Interviewer: The target is a MarR family DNA-binding transcriptional regulator from Verrucomicrobiota, or one domain of it: MSNTLQPETKDHAKLADFILFSQREFLLNLSKELNRDNISFAQFFLLSYLASSKELTMTDIARKMGHSTAAATGLVDRLEKLGYMERTHAIDDRRKVMVRVTSKGLDLVSRLRDELQHQIASAMDETEATDAASFMTSYRMMDTVSGK

The starting design is a 93-residue minibinder: PSPEEQYEKDKRVVRKASKEIVKKVLEEGLDAKGIAEVIGELVEKYGMTPYQLIDTLLVVQVYLALRAELGEEPEIDEADFEFALEFVFNMTN

The two are predicted to dock like this:
Amino acid sequence: MSNTLQPETKDHAKLADFILFSQREFLLNLSKELNRDNISFAQFFLLSYLASSKELTMTDIARKMGHSTAAATGLVDRLEKLGYMERTHAIDDRRKVMVRVTSKGLDLVSRLRDELQHQIASAMDETEATDAASFMTSYRMMDTVSGK
Amino acid sequence: PSPEEQYEKDKRVVRKASKEIVKKVLEEGLDAKGIAEVIGELVEKYGMTPYQLIDTLLVVQVYLALRAELGEEPEIDEADFEFALEFVFNMTN
């Protein structure tokens, strides 16, 4: 009887559980940071999305969020009151109201993006440095068994 | 493949895998342990790389966190799912 029975399936589940635990810790830490700034997850995700985009209308934001214009308006209003977003006029049509991220909002997103990037890199180093041989051995054994 | 082709391939794999996990969570009420057990099947099914797996699990958690704040629903909200996918890929690249 082979001593290699079923190692790859169990190792994949252990790896997934480790990743989920590490990512849950990230989300909990993010929640603590956002609470200090009085920002919800939904507000931060919207802010982060617009930081990578130039400008969007309220209709575009509501469509992206998949909710009513009223719900999207509430998120934008709160972020505007906090100074993270502002309403402006479109360059090619000043009657068209756009929503954009302020410099204060960009600074917040950049700071929290750096934190996420550092936590992902640390988790990858932990997996690669501490569990790298275990992870790569399990992954290579799975590829070998599949004939690839 | 070019970096842009690999990015789009990774995004397609992550979209499919994370959507399957979210649907199972909504249908069966899976917790973190249940999600981890499903992952082994999806890694084999899609031939997932470690980076694709990390992004997949982050998309699931971001989507579920977003829905918890906005109101849970019995079916996947496609717009919010795509929003979570875009958030993860924008934040990790």
């Amino acid at each position: 009887m082979s001593n290699t029975l079923q190692p790859e399936t169990k190792d994949h589940a252990k790896l997934a559980d480790f990743i989920l635990f590490s990512q849950r810790e990230f989300l909990l830490n993010l929640s603590k940071e956002l609470n200090r700034d009085n920002i919800s997850f939904a507000q931060f995700f919207l802010l982060s999305y617009l930081a990578s985009s130039k400008e969007l209308t309220m209709t575009d934001i509501a469509r992206k969020m998949g909710h009513s214009t009223a719900a999207a308006t509430g998120l934008v209003d709160r972020l505007e009151k906090l100074g993270y977003m502002e309403r402006t006029h479109a360059i090619d049509d000043r009657r068209k109201v756009m929503v954009r991220v302020t410099s204060k909002g960009l600074d917040l997103v950049s700071r929290l993006r750096d934190e996420l990037q550092h936590q992902i890199a640390s988790a990858m180093d932990e997996t690669e440095a501490t569990d790298a041989a275990s992870f790569m051995t399990s992954y290579r054994m799975m590829d070998t068994v599949s004939g690839k | 493949p070019s970096p842009e082709e690999q990015y789009e391939k990774d995004k397609r794999v992550v979209r499919k895998a994370s959507k399957e996990i979210v649907k199972k969570v909504l249908e069966e009420g899976l917790d973190a342990k249940g999600i981890a057990e499903v992952i082994g099947e999806l890694v084999e099914k899609y031939g997932m790389t470690p980076y694709q797996l990390i992004d997949t699990l982050l998309v699931v958690q971001v989507y579920l966190a977003l829905r918890a704040e906005l109101g849970e629903e019995p079916e996947i909200d496609e717009a919010d799912f795509e929003f979570a996918l875009e958030f993860v890929f924008n934040m990790t690249n």

How does it sit on the target?

Designer: The predictions give it no reliable placement. All structures and binding effects here are computed rather than measured.

Interviewer: Is the Leu66→Met variant, changed in binder helix 3, a stronger binder?

Designer: No, it's predicted to be weaker. Neither version settles into a dependable position, so contacts can't explain why.

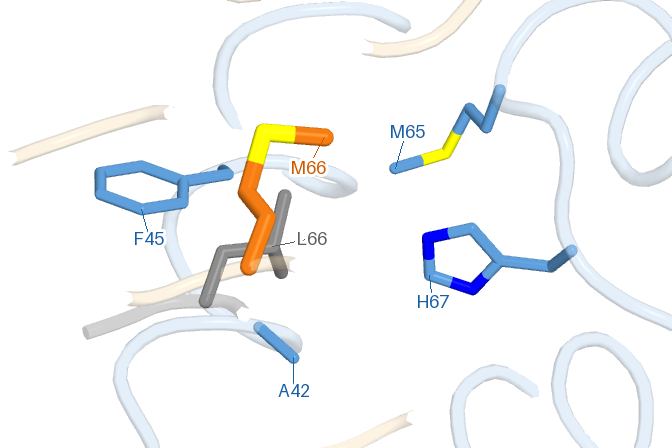
Leu66→Met, with the old side chain gray, the new one orange, and target Ala42, Phe45, Met65 and His67 blue. The close-ups each come from a single predicted structure, whose polar contacts are dashed; a bond that most other predictions lack is treated as absent in the text.

Interviewer: Does it bind better with Gly40→Glu/Phe83→Asp, in helices 2 and 4?

Designer: No, the prediction is worse. Placement remains uncertain, and neither mutation can be blamed alone. The start remains the working design.

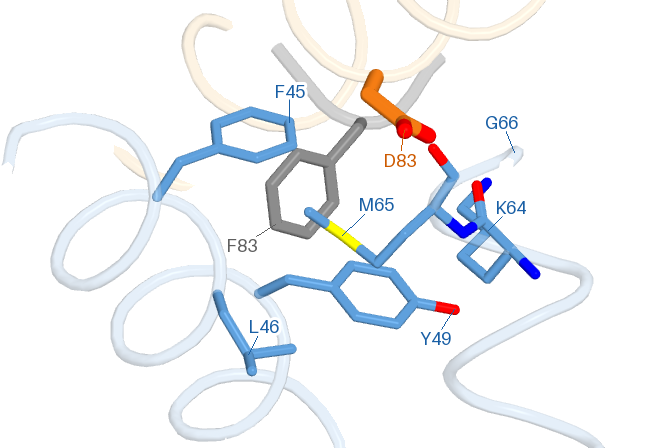
Phe83→Asp beside target Phe45, Tyr49, Lys64 and Met65.

Interviewer: Would Ala32→Asp/Ala65→Ile, in helices 2 and 3, be worth keeping?

Designer: Yes, predicted binding improves greatly, and this becomes the working design. The binder now has a defined position: Asp32 forms a salt bridge with target Arg24, and Ile65 rests against target Leu27 and Phe41. Charge pairing and added nonpolar contact may both help, but their shares are unknown.

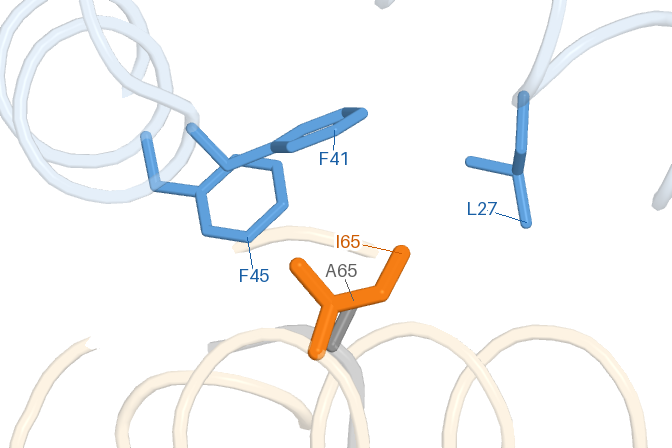
Ala65→Ile beside target Leu27, Phe41 and Phe45.

Interviewer: Where does Ile65→Gln, at that same nonpolar patch, stand against the working design?

Designer: Behind it in predicted binding. Glutamine keeps target Phe41 but loses Leu27, and its polar amide probably suits those greasy neighbours less well.

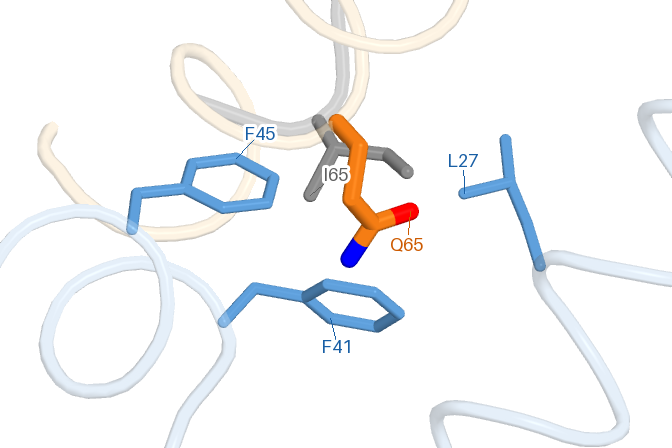
Ile65→Gln with target Leu27, Phe41 and Phe45.

Interviewer: Would Ile65→Asp bind better or worse?

Designer: Far worse, by prediction, and the binder's placement becomes uncertain again. Burying a charge against hydrophobic side chains is likely costly. Ile65 stays.

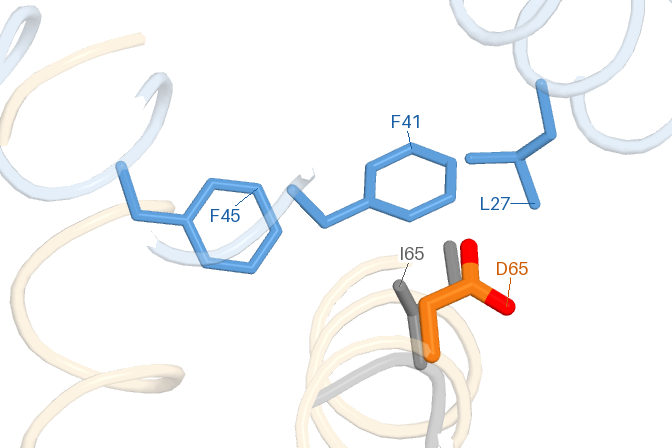
Ile65→Asp with target Leu27, Phe41 and Phe45.

Interviewer: Binder Leu70 lies against target Ala42, while the terminal Asn93 has no consistent partner. Weaker or stronger with Leu70→Ile/Asn93→Asp?

Designer: Weaker, as modelled. Ile70 only grazes target His67, and Asp93 finds no partner either. Branching nearer the backbone may spoil the fit at 70, though that mutation isn't isolated.

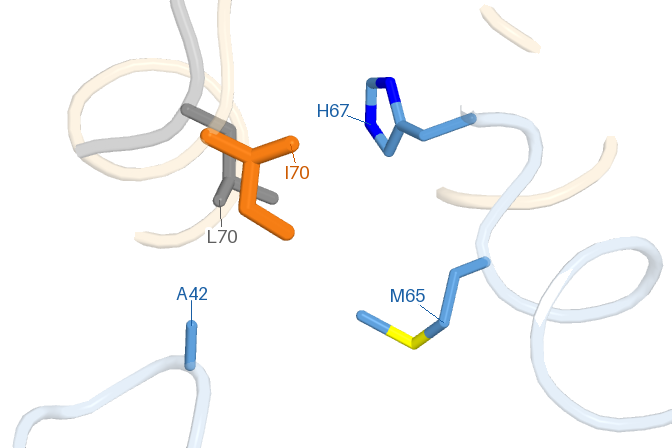
Leu70→Ile near target Ala42, Met65 and His67.

Interviewer: In helix 4, Phe83 nestles among target Phe45, Leu46, Tyr49, Lys64 and Met65, and Met91 meets target Arg113. Is Phe83→Tyr/Met91→Arg a stronger binder?

Designer: No, it's expected to be weaker. Tyr83 keeps target Phe45 and Met65 and hydrogen-bonds to Leu46's backbone, while Arg91 approaches target Arg140. Reduced packing and charge repulsion may outweigh a new salt bridge from binder Asp55 to that same arginine.

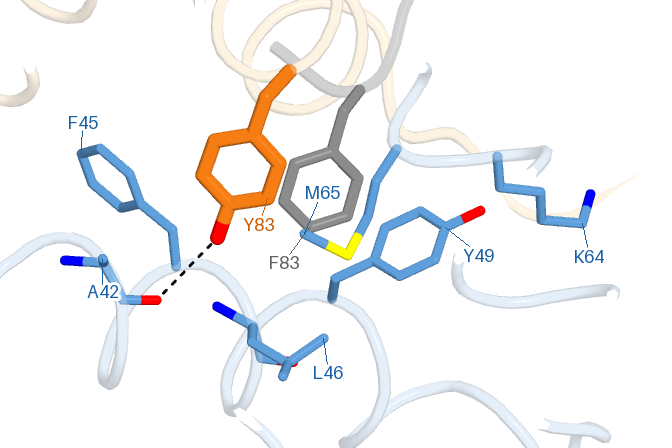
Phe83→Tyr among target Phe45, Leu46, Tyr49 and Met65.

Interviewer: Glu44, in helix 2, sits near target Glu8. Is binding better with Glu44→Asp?

Designer: No, it's predicted to be about the same. The shorter side chain still puts a negative charge near Glu8, so any repulsion presumably persists.

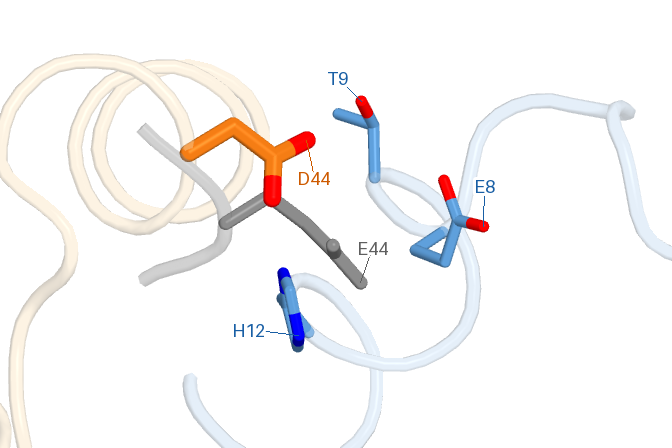
Glu44→Asp near target Glu8, Thr9 and His12.

Interviewer: Asp55 in helix 3 has no lasting contact, and Asp80 in helix 4 hydrogen-bonds to target His67. Is Asp55→Leu/Asp80→Gln worth adopting?

Designer: Yes, computed binding improves, and both join the working design. Leu55 brushes target Ile120, and Gln80 hydrogen-bonds to target Met65's backbone. Binder Ile54 gains target Ile120 and Ala123, and binder Glu86 forms a salt bridge with target Lys64. Removing a charge beside a nonpolar surface may help helix 3 settle, but either mutation could be responsible.

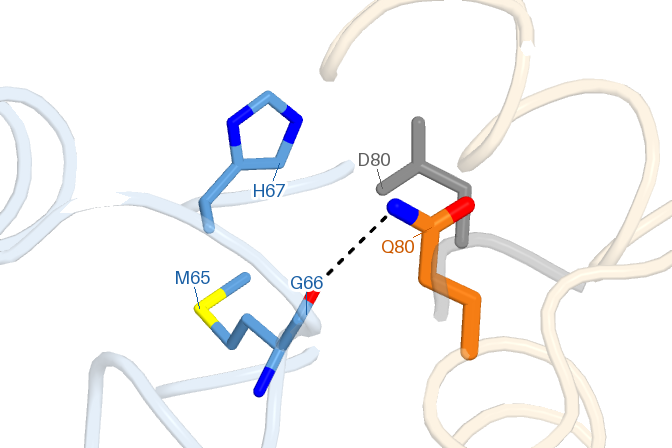
Asp80→Gln beside target Met65, Gly66 and His67.

Interviewer: Tyr51, in helix 3, leans on target Met124. Where does Tyr51→Leu stand?

Designer: Level with the working design in the predictions. Leucine keeps that contact, suggesting the ring is dispensable, though binder Glu86 loses its salt bridge. Tyr51 stays.

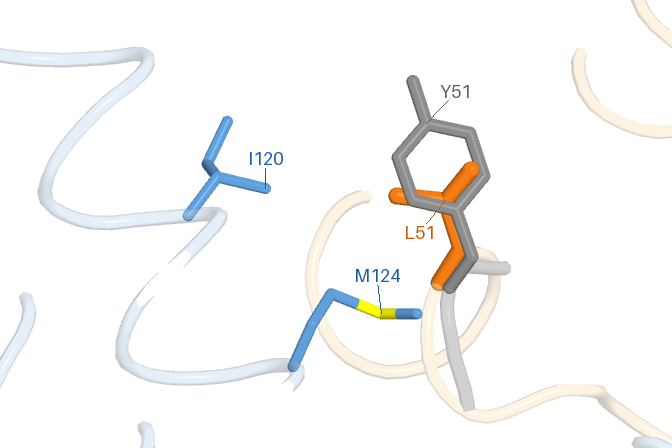
Tyr51→Leu beside target Ile120 and Met124.

Interviewer: Binder Val43 touches target His12. Glu69, in helix 3, hydrogen-bonds to target Ser40 and the backbone of Phe41 and Ala42. Better or worse with Val43→Leu/Glu69→Lys?

Designer: Worse, as predicted binding goes. Leu43 keeps His12, but Lys69 loses those hydrogen bonds and only skims Ala42. Binder Ile65 and Leu66 also lose contacts. A carboxylate can accept bonds from backbone amides at a helix's start, and lysine cannot, which may explain the pair's decline.

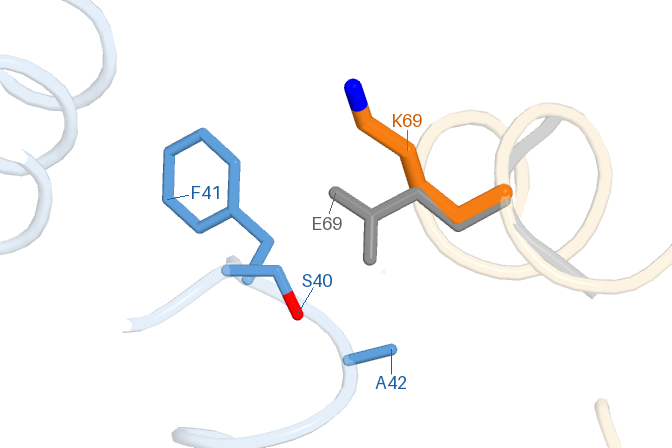
Glu69→Lys beside target Ser40, Phe41 and Ala42.

Interviewer: Leu53, in helix 3, contacts target Leu15 and Ile19. Weaker or stronger with Leu53→His?

Designer: Neither, in the predictions. Histidine keeps both and adds target Ala16, so its ring seems an adequate substitute. Leu53 stays.

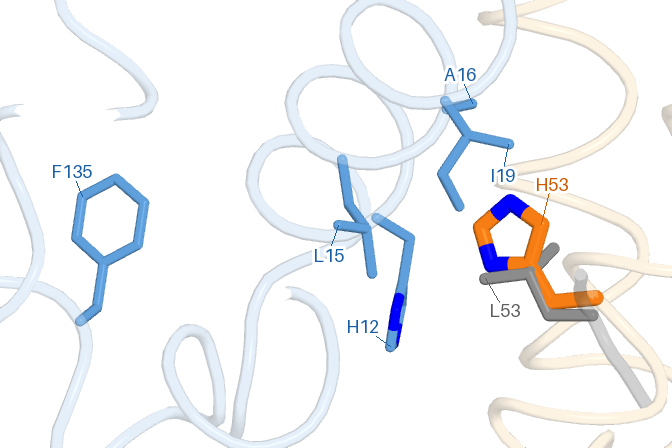
Leu53→His among target Leu15, Ala16 and Ile19.

Interviewer: Binder Glu44 now lacks a regular partner, and Leu55 just reaches target Ile120. Is Glu44→Asp/Leu55→Ala stronger?

Designer: No, it's expected to bind about as well, and isn't kept. Asp44 hydrogen-bonds to target His12, while Ala55 makes no persistent contact. Leucine's bulk may matter little at 55, unless the mutations offset each other.

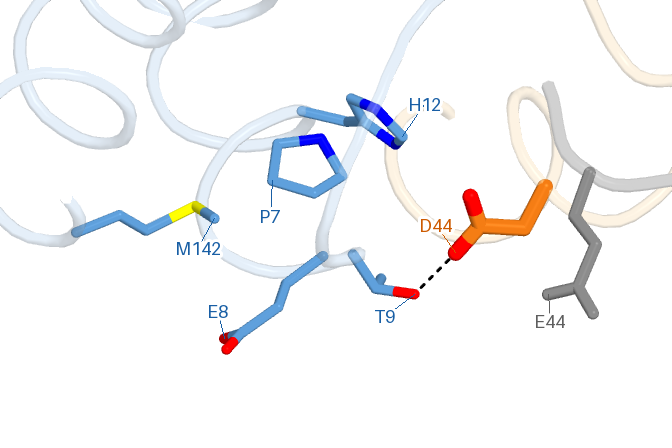
Glu44→Asp with target Pro7, Glu8, Thr9 and His12.

Interviewer: Ile39, in helix 2, presses against target Ala16. Does Ile39→Ala bind better?

Designer: Yes, it's predicted to, and it becomes the working design. Ala39 hardly reaches Ala16, which binder Leu53 now contacts, and binder Asn90 gains a backbone hydrogen bond to target Arg113. Contacts with target Leu27 and Lys64 are lost at binder Ile65 and Glu86. A smaller side chain may let the helices seat better, though the contacts don't settle it.

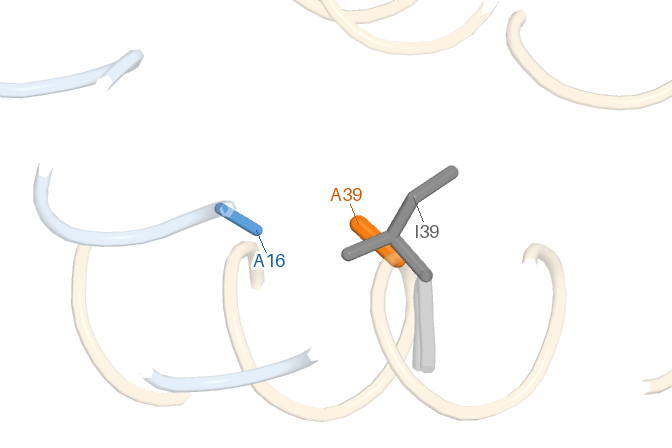
Ile39→Ala facing target Ala16.

Interviewer: Thr92, in helix 4, rests on target Ile120. Would Thr92→Val be worth keeping?

Designer: Not especially; modelled binding barely changes. Valine lightly touches target Gln117 and Ile120, and binder Met91 loses target Phe44. The hydroxyl appears to contribute little.

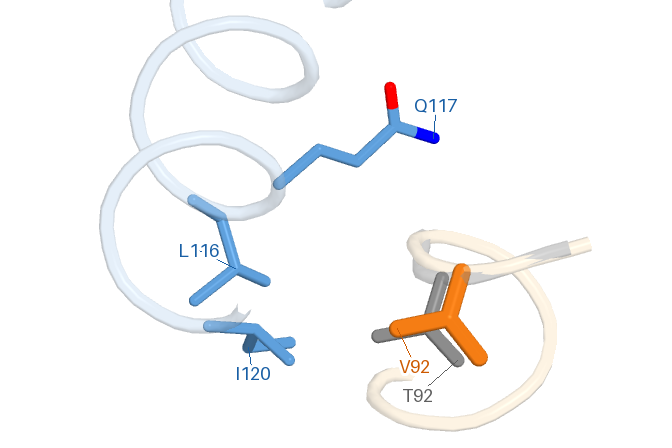
Thr92→Val near target Leu116, Gln117 and Ile120.

Interviewer: Binder Val43 meets target His12, and Pro50 meets target Thr127. Where does Val43→Ile/Pro50→Leu stand?

Designer: Level in predicted binding, so it isn't adopted. Both contacts remain, while Ile43 adds target Leu5 and Leu50 adds target Met124. These additions may be too peripheral to matter.

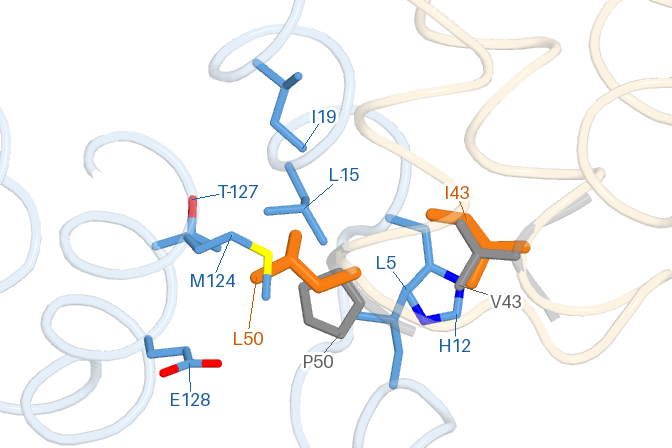
Val43→Ile/Pro50→Leu with target Leu5, His12, Met124 and Thr127.

Interviewer: Binder Leu58 contacts target Gln23 and Leu116, and Glu69 retains its hydrogen bonds around target Ser40. Would Leu58→Tyr/Glu69→Ile bind better or worse?

Designer: Neither; the prediction is about the same. Tyr58 additionally reaches target Phe26, Leu27 and Ile120 and hydrogen-bonds to Gln119, while Ile69 keeps only a contact with target Ala42. A gain at 58 may cancel a loss at 69, but neither is seen alone. The pair isn't kept.

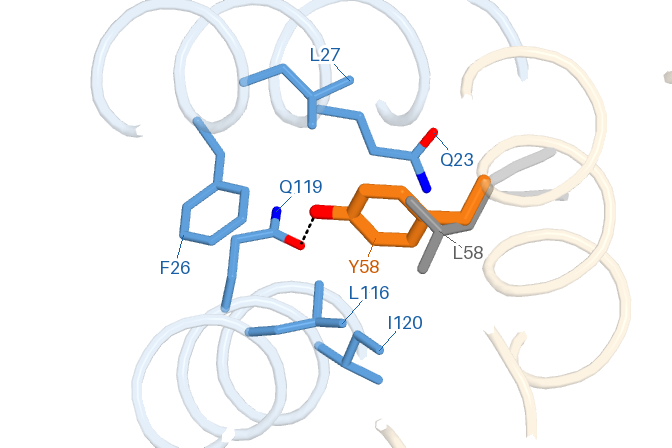
Leu58→Tyr among target Gln23, Phe26, Leu27, Leu116, Gln119 and Ile120.

Interviewer: Which design is best overall?

Designer: The one carrying Ala32→Asp/Ile39→Ala/Asp55→Leu/Ala65→Ile/Asp80→Gln. It has a confidently modelled interface and is predicted to bind far better than the start: PSPEEQYEKDKRVVRKASKEIVKKVLEEGLDDKGIAEVAGELVEKYGMTPYQLILTLLVVQVYLILRAELGEEPEIDEAQFEFALEFVFNMTN

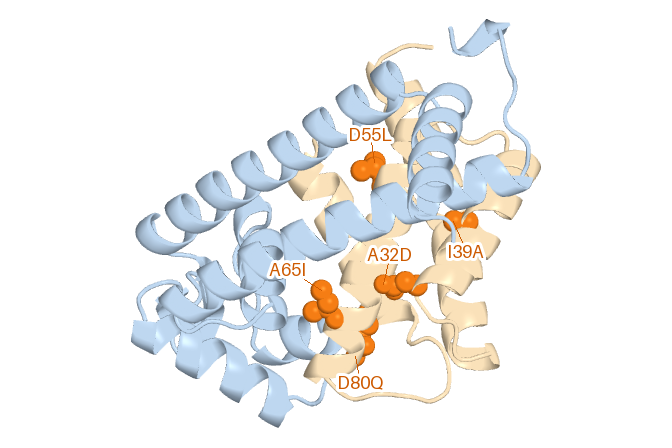
The final complex, with the target pale blue, the binder pale orange, and side chains that differ from the start as orange spheres.

Interviewer: What does this target want from a binder?

Designer: The predictions favor a largely hydrophobic face on helices 3 and 4. Binder Leu53, Ile54 and Leu57 gather around target Ile19, while binder Val62, Ile65, Leu66, Phe83 and Phe87 surround target Phe45. Binder position 65 gives the clearest lesson: isoleucine does better than glutamine and far better than aspartate.

They also favor well-placed polar groups, with Asp32 opposite target Arg24 and Glu69 accepting hydrogen bonds around target Ser40, along with uncharged residues at binder 55 and 80. Those preferences come from paired mutations, whereas the benefit of a small side chain at 39 is seen alone. Binder positions 44, 51, 53 and 92 tolerate the substitutions tried.

The predictions argue against polarity at binder 65, methionine at 66 and, less certainly, replacing Leu70 or Phe83 or putting positive charge at 69 or 91. Extra contacts alone don't guarantee better predicted binding.